The target was a DUF551 domain-containing protein from Enterobacterales: MNWTSVKFKMPETTKMISWFIVNTAKGVGVTTYSPLDGFSTTVFIDNSEYHGVEVTHWIPIPPPPAE

The starting antibody Fv, with each chain numbered sequentially, was: VH: QVQLVQSGAEVKKPGASVKVSCKASGYAILNHFIHWVRQAPGQGLEWMGRINPAAGETKYAPRLQDRVTMTRDTSTSTVYMELSSLRSEDTAVYYCARLAVIDRVYWGQGTTVTVSS VL: DVVMTQSPLSLPVTLGQPASISCKSSQSFVDEDRKLGLNWFQQRPGQSPRRLIYEISKRDSGVPDRFSGSGSGTDFTLKISRVEAEDVGVYYCMQMTQLPYTFGQGTRLEIK

Predicted structure:
């Protein structure tokens, strides 16, 4: 898994909302991305919600393990 | 506090170009797209396009794509909309906006552009 | 382009009475992903637009509970249960499901 910088490119998605693993100054968490408006300013890190947080890098969430 | 502050009113002649600025503060500008929407006097809202400030990638409304250019300067947290080959029907208030599916939405105060001979 | 058609275009209402605004789209919003892109905006006289409703029926932050949205498929409705003087303005539906994004023509709400 490799981090992608938002300065290099944004995710290429077709769904209006998709979840991503993200890096921020507050730590690594998850947030939503939309091809309509970019990353959400609300990032979930551990059990906390952070607002107004800048996403610097992203990784796609892997698919569930095969059974 | 999130703010989108636009440049001042402009008066232009037909055939000229106009460039409106929108300075963002209070949030991570690189993470959100900025949209441009215009409103002719007494008329409805028209979406013009949007820019991804991080990569500078743009999408434009097909009606305007030959005349509109959106750019950004990340060092000043500012995006720009330039409309060329102006016509009288381009007279409108031009808004920048941070539109969102689930996040908060913010609008600039609007910039009046008047196109007259 | 997806055409959003509002009715009525002019809506005079007595204070305290309900109001209802229709928005019809030229394409169906039946799947869950497309529902996310149906919004309602309010523009008070002399002001920038303000979002009222997103995802067809969810009120934005700070929007009074007298505003509600509903609909499915191609037919959507904004309702105000009791109109107040501050509700004067123009109301727009907007689709953000596919490019170009489009607004309805607007419904001008006035107190009669």
């Amino acid at each position: 898994m490799n981090w992608t910088s938002v300065k290099f490119k944004m995710p290429e998605t077709t769904k209006m909302i998709s979840w991503f693993i993200v890096n921020t100054a507050k730590g690594v968490g998850v947030t939503t991305y939309s091809p309509l408006d970019g990353f959400s300013t609300t990032v979930f890190i551990d059990n906390s919600e952070y607002h107004g947080v800048e996403v610097t890098h992203w990784i796609p969430i892997p698919p569930p393990p095969a059974e | 506090q999130v703010q989108l502050v636009q440049s001042g009113a402009e008066v232009k002649k037909p055939g000229a170009s106009v460039k409106v600025s929108c300075k963002a503060s209070g949030y991570a500008i690189l993470n959100h797209f900025i949209h441009w929407v215009r409103q002719a006097p007494g008329q409805g809202l028209e979406w013009m396009g949007r820019i991804n400030p991080a990569a500078g990638e743009t999408k434009y409304a097909p009606r305007l794509q030959d005349r509109v250019t959106m750019t950004r300067d990340t060092s000043t947290s500012t995006v720009y909309m330039e409309l060329s080959s102006l016509r009288s029907e381009d007279t409108a208030v031009y808004y920048c906006a941070r539109l969102a599916v689930i996040d908060r939405v913010y609008w600039g105060q609007g910039t009046t552009v008047t196109v007259s001979s | 382009d997806v055409v959003m058609t509002q009715s009525p275009l002019s809506l005079p209402v007595t204070l305290g009475q309900p109001a209802s605004i229709s928005c019809k789209s030229s394409q169906s919003f039946v799947d869950e992903d497309r529902k996310l892109g149906l919004n309602w905006f309010q523009q008070r006289p002399g002001q920038s637009p303000r979002r009222l409703i997103y995802e067809i029926s969810k009120r934005d932050s700070g929007v009074p509970d007298r505003f509600s949205g509903s609909g499915s498929g191609t037919d959507f409705t904004l309702k105000i249960s009791r109109v107040e003087a501050e509700d004067v303005g123009v109301y727009y539906c907007m689709q953000m499901t596919q490019l170009p994004y489009t607004f309805g023509q607007g419904t001008r709400l006035e107190i009669k």

Every structure described here, and every gain or loss in binding, is a computational estimate rather than a measurement.

The first trial combined heavy H35M and heavy I102M. The histidine had hydrogen-bonded to the backbone of target L36, while the isoleucine had only grazed target T32 and D37. The binder carrying both changes was predicted to underperform the starting design, which stayed in place. The variant could not be placed on the target reliably. Methionine cannot replace the histidine's hydrogen bond, which may have mattered, but either change could have been responsible.

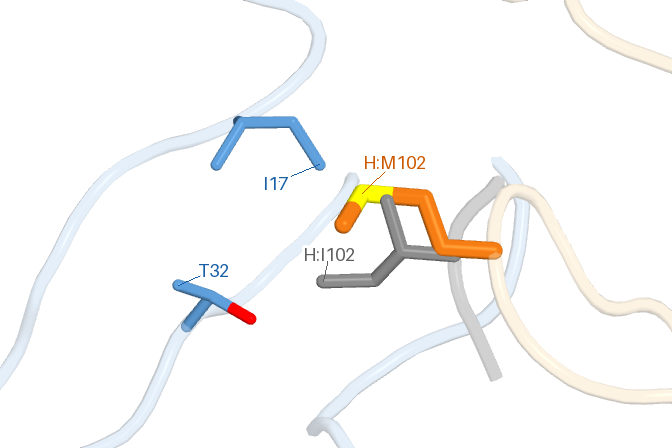
Heavy I102M is shown near target I17 and T32, with the old side chain in gray, the new one in orange and target residues in blue. Dashes in these pictures mark polar contacts in a single prediction; some don't hold up in repeat predictions, and the text doesn't count them.

The second trial made heavy L99Y, replacing a CDR-H3 leucine that lightly touched target D37. In predicted binding, this left the binder inferior to the starting design, and it was dropped. No dependable bound structure emerged, so it is only a guess that the longer, more rigid tyrosine fitted poorly at the base of the loop.

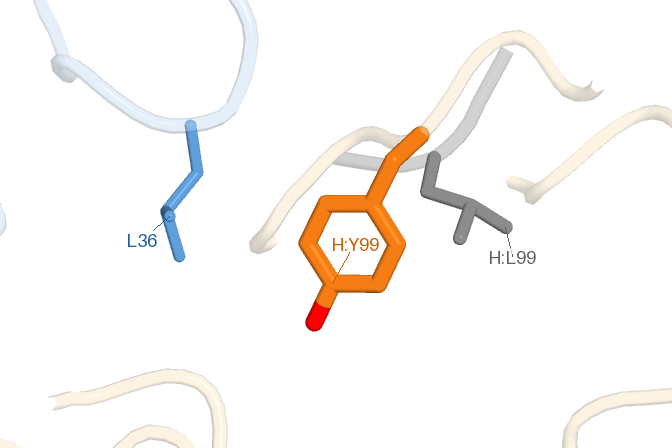
Heavy L99Y is shown with target L36.

The third trial paired heavy H32R with light L99Y. The histidine, in CDR-H1, had hydrogen-bonded to the backbone of target F39 and rested against target S40 and T41. The leucine, in CDR-L3, had no consistent contact. The computed effect on binding was favorable, and this became the best design so far.

The arginine kept the bond to target F39 and added both a salt bridge to target D37 and a hydrogen bond to its backbone. The tyrosine just reached target P35, and heavy N52 gained contact with target M10. Pairing a positive side chain with the target's aspartate seems the likeliest explanation, though neither change was tested alone.

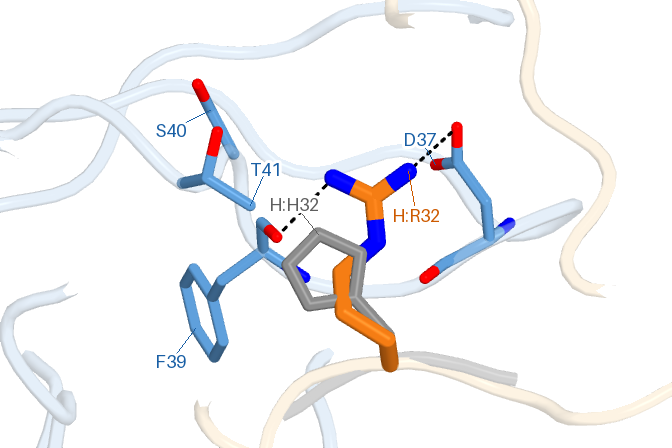
Heavy H32R is shown among target D37, F39, S40 and T41.

The fourth trial changed CDR-H3 with heavy A100K and heavy D103T. In the best design so far, the alanine only brushed target D37, and the aspartate target S40 and T41. With these changes, the binder was expected to bind far more loosely, and they were discarded. There was no trustworthy model of the complex. A lysine near target D37 might seem well matched in charge, but it may have lacked room, or the loop may have needed its aspartate.

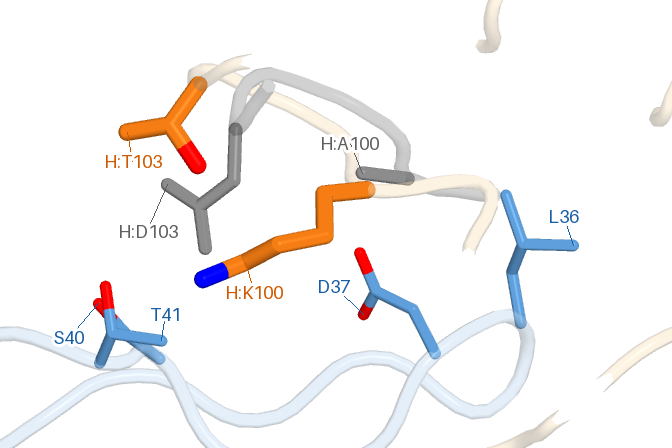
Heavy D103T and A100K are laid onto the earlier design's pose, beside target L36, D37, S40 and T41.

The fifth trial brought heavy N31D and light Y101I. The asparagine had hydrogen-bonded backbone to backbone with target F39, bonded to the backbone of target V55, and lain against target E54 and V55. The tyrosine had leaned on target L36. This binder fell short of the best design so far in modelled binding and was not kept.

The isoleucine still met target L36, but the aspartate retained only the contact with target E54. Among other shifts, heavy F33 lost its backbone bond to target D37. Aspartate lacks asparagine's side-chain hydrogen bond donor and here sat beside another negative charge, which could explain the decline, although the isoleucine may have contributed.

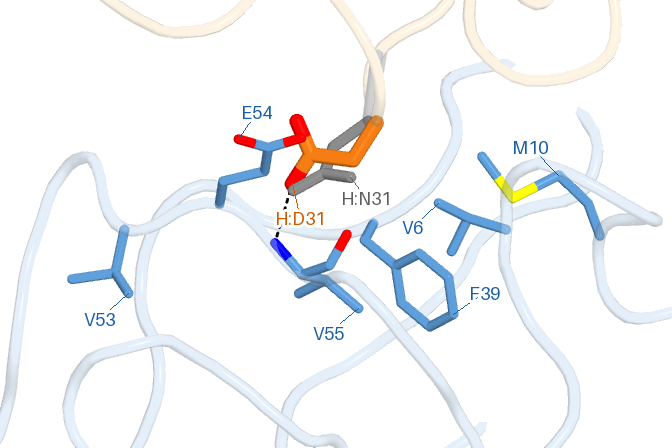
Heavy N31D is shown with target F39, V53, E54 and V55.

The sixth trial tried heavy A100R with heavy D103T, again replacing residues in faint contact with target D37, S40 and T41. By prediction, the pair made the binder far inferior to the best design so far, and it was set aside without a reliable bound structure. Arginine thus fared much as lysine had, but both trials included heavy D103T, so the long positive side chains could not be singled out.

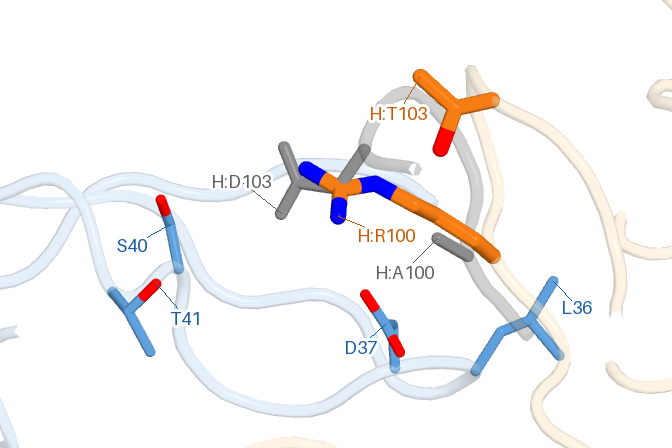
Heavy A100R and D103T are shown near target L36, D37, S40 and T41.

The seventh trial joined heavy N31D to heavy H35L. The asparagine had bonded to target F39 and V55, while the histidine by now only skimmed target L36. The predicted effect was strongly unfavorable, and neither change was kept. The binding arrangement was uncertain. Both changes removed side-chain hydrogen bond donors, plausibly a poor trade against a target that exposes so much backbone.

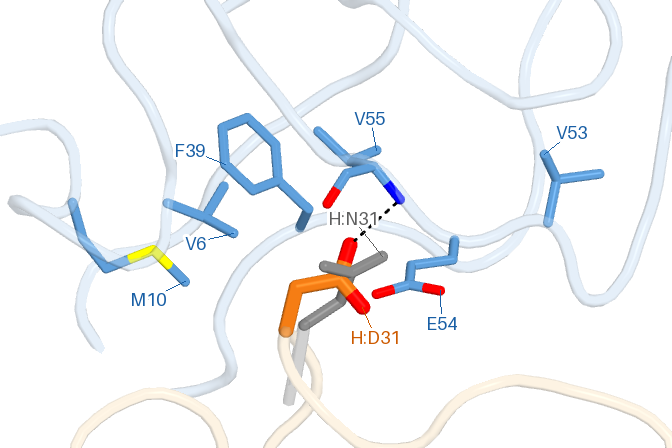
Heavy N31D is shown beside target F39, E54 and V55.

The eighth trial made the single change light D33E. This CDR-L1 aspartate had nestled against target K15 and M16 and hydrogen-bonded to the backbone of the latter. With glutamate in its place, the binder was predicted to hold the target more loosely, so aspartate stayed. The glutamate touched only target K15. Since the charge was unchanged, its extra carbon probably carried the carboxylate out of position for the hydrogen bond.

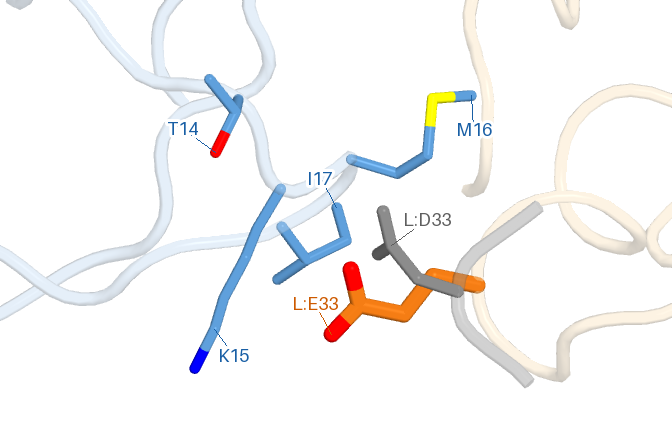
Light D33E is shown with target T14, K15, M16 and I17.

The ninth trial introduced heavy A55W in CDR-H2, where alanine had scarcely reached target K7. The resulting binder was computed to lag far behind the best design so far and was dropped. Tryptophan made only glancing contacts with target V6, K7, K9 and M10. It apparently found no pocket on this loop in which to bury its large ring, though those contacts alone did not explain so large a loss.

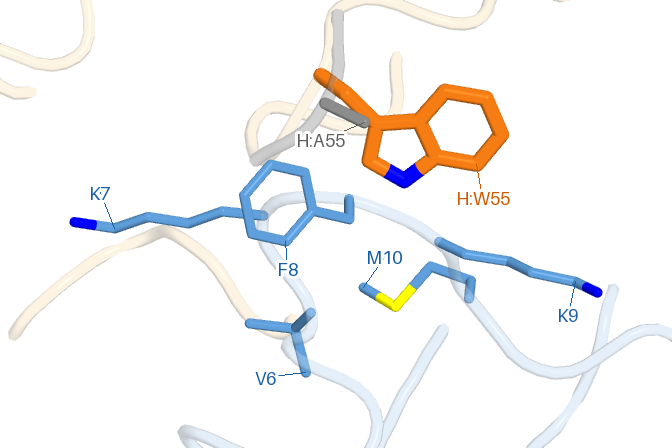
Heavy A55W is shown near target V6, K7, F8, K9 and M10.

The tenth trial combined heavy F33A and light D33Y. The phenylalanine had lain across target L36, D37 and G38, with a backbone bond to D37, and the aspartate had held target K15 and M16. In expected binding, the variant was far inferior to the best design so far and went no further. It had no convincing placement on the target. Disturbing two separate contact patches probably cost too much, but their shares could not be separated.

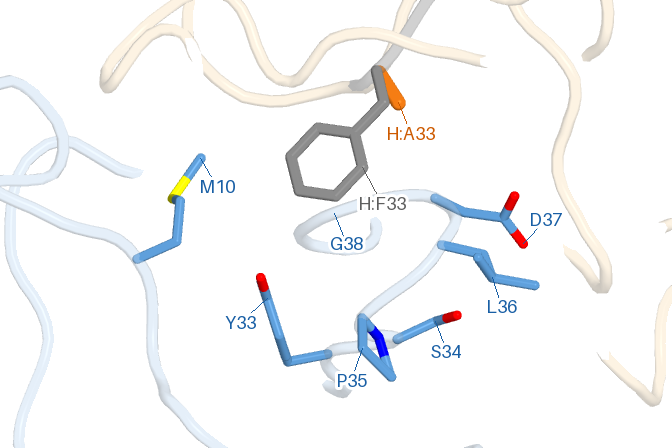
Heavy F33A is shown with target Y33, P35, L36, D37 and G38.

The eleventh trial made heavy N31W and light L36F. The asparagine had bonded to target F39 and V55, and the leucine had sat against target M16 and I17. The modelled effect was highly unfavorable, and the pair was discarded. With no dependable structure, the reason could only be inferred: either aromatic ring may have crowded a site suited to something smaller.

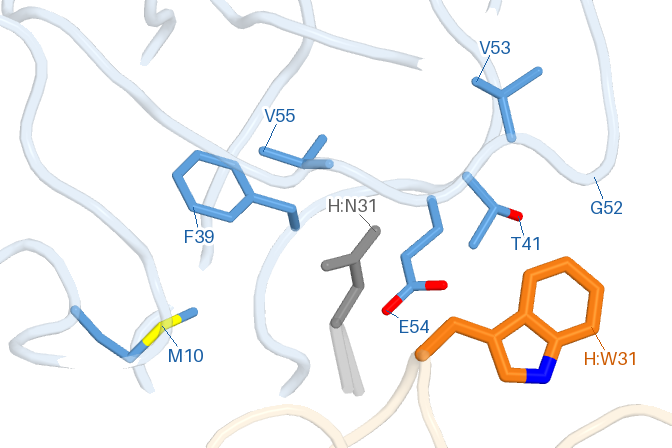
Heavy N31W is shown among target F39, T41, E54 and V55.

The twelfth trial paired heavy A55Y with heavy L99N, at positions that had grazed target K7 and D37, respectively. With both in place, the binder was predicted to bind much more weakly, and neither was carried forward. Its position on the target was unresolved. The result echoed that of tryptophan at heavy position 55, although swapping leucine for polar asparagine could also have unsettled CDR-H3.

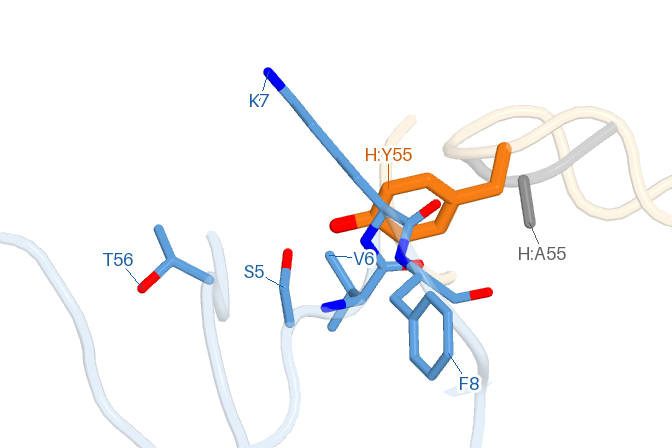
Heavy A55Y is laid onto the earlier design's pose, near target S5, V6, K7, F8 and T56.

The thirteenth trial tested heavy F33Q and heavy A54Q. The phenylalanine had covered target L36 through G38, while the alanine had brushed target V6 and K7. This binder was predicted to underperform the best design so far by a wide margin and was set aside. No clear bound arrangement emerged. Glutamine may have been a poor substitute for a flat hydrophobic ring, too large a substitute for alanine, or both.

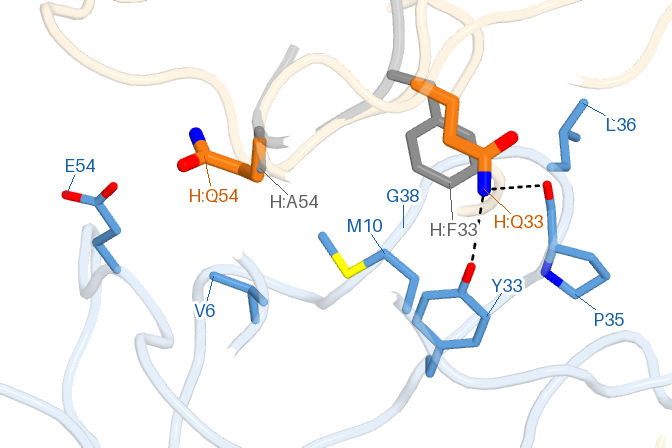
Heavy F33Q and A54Q are shown with target V6, M10, Y33, P35, L36 and G38.

The fourteenth trial made heavy I29F and light K35R, in CDR-H1 and CDR-L1. Neither old residue had consistently touched the target. In computed binding, the variant was superior to the best design so far and took its place. The new residues made no lasting contact either, so contacts did not explain the gain. One or both may have helped hold a binding loop in shape.

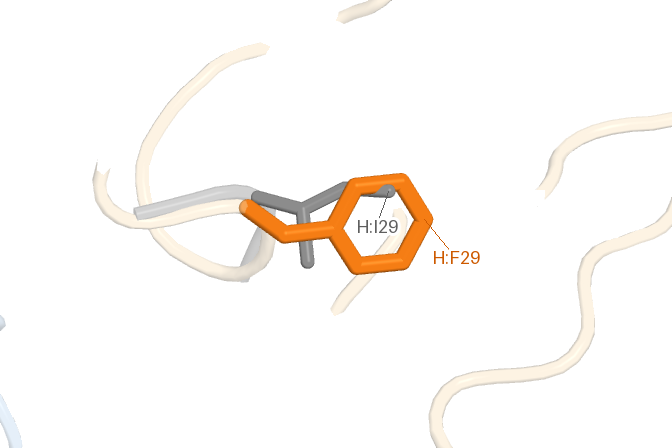
Heavy I29F is shown with no target residue close enough to draw.

The fifteenth trial introduced heavy A54M, replacing an alanine that now rested against target V6. The predicted effect was strongly unfavorable, and alanine was retained. Methionine reached both target V6 and K7, and heavy R32 picked up a bond to the backbone of target D37, so the contacts gave no reason for the loss. Together with the earlier glutamine variant, this suggested a preference for a small residue here.

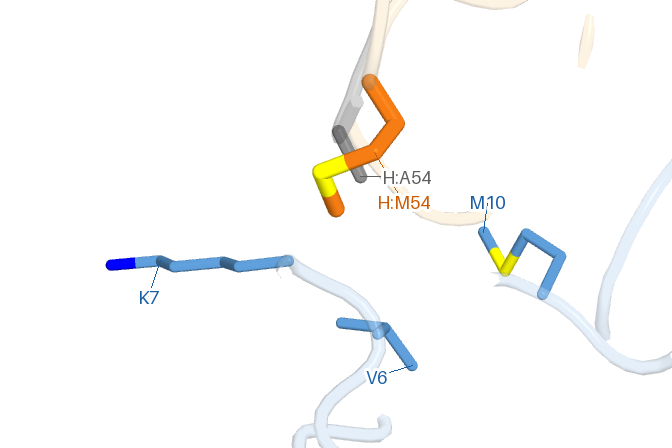
Heavy A54M is shown beside target V6, K7 and M10.

The sixteenth trial made light Y101L, at the CDR-L3 tyrosine that leaned on target L36. With this change, the binder was expected to bind far more tightly, and it became the best design so far.

The leucine itself hardly touched target L36. However, nearby light Y99 now settled against target P35 and L36 and hydrogen-bonded to the backbone of P35. Removing one bulky ring probably let the other move into place. Isoleucine at light position 101 had also brought light Y99 against target P35, but without that bond, and the accompanying heavy N31D may have masked any benefit.

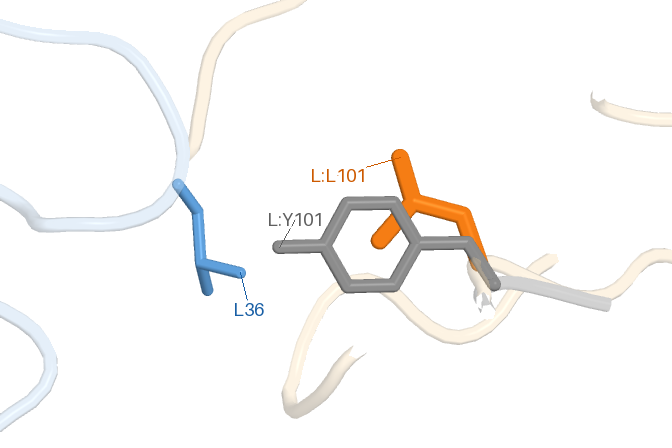
Light Y101L is shown with target L36.

The seventeenth trial tested heavy F33A alone. The phenylalanine by then spanned target Y33, P35, L36, D37 and G38. The binder carrying alanine was predicted to fall far below the best design so far, and the change was dropped. Alanine kept the backbone bond and contact with target D37 but lost the rest, amid smaller shifts elsewhere. That pointed to the ring's broad packing as the likely source of its value.

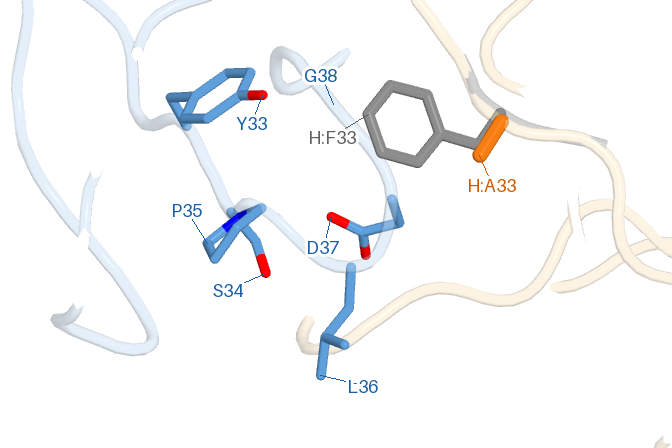
Heavy F33A is shown against target Y33, S34, P35, L36, D37 and G38.

The best design overall came from the sixteenth trial and was predicted to bind far better than the start. It carried heavy I29F and H32R with light K35R, L99Y and Y101L: VH: QVQLVQSGAEVKKPGASVKVSCKASGYAFLNRFIHWVRQAPGQGLEWMGRINPAAGETKYAPRLQDRVTMTRDTSTSTVYMELSSLRSEDTAVYYCARLAVIDRVYWGQGTTVTVSS VL: DVVMTQSPLSLPVTLGQPASISCKSSQSFVDEDRRLGLNWFQQRPGQSPRRLIYEISKRDSGVPDRFSGSGSGTDFTLKISRVEAEDVGVYYCMQMTQYPLTFGQGTRLEIK

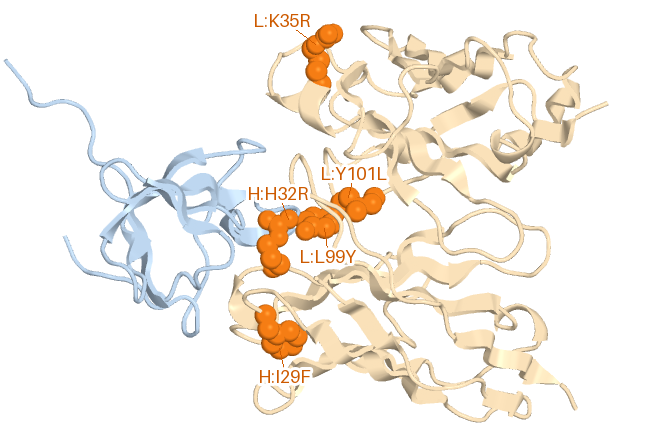
The whole final complex is shown with the target in pale blue, the binder in pale orange and the side chains that differ from the start as orange spheres.

Taken together, the predictions favored a binder that gripped target P35 through T41 with backbone hydrogen bonds and close packing. CDR-H1 carried much of this, with asparagine at heavy 31 bonding to target F39 and V55, arginine at heavy 32 pairing with target D37, and an aromatic ring at heavy 33. Heavy H35, V101 and D103 added hydrogen bonds along the same stretch. On the light chain, the predictions favored a short acidic residue at 33 for the backbone of target M16, with leucine at light 36 alongside. They also favored tyrosine at light 99 against target P35 and L36, paired with a smaller leucine at light 101.

The changes to avoid, by the same predictions, were removing the heavy F33 ring, lengthening light D33, and adding bulk at heavy 54, 55 or 99. Replacing heavy N31 or H35, or combining a long positive residue at heavy 100 with heavy D103T, also looked costly, though that evidence came only from paired changes.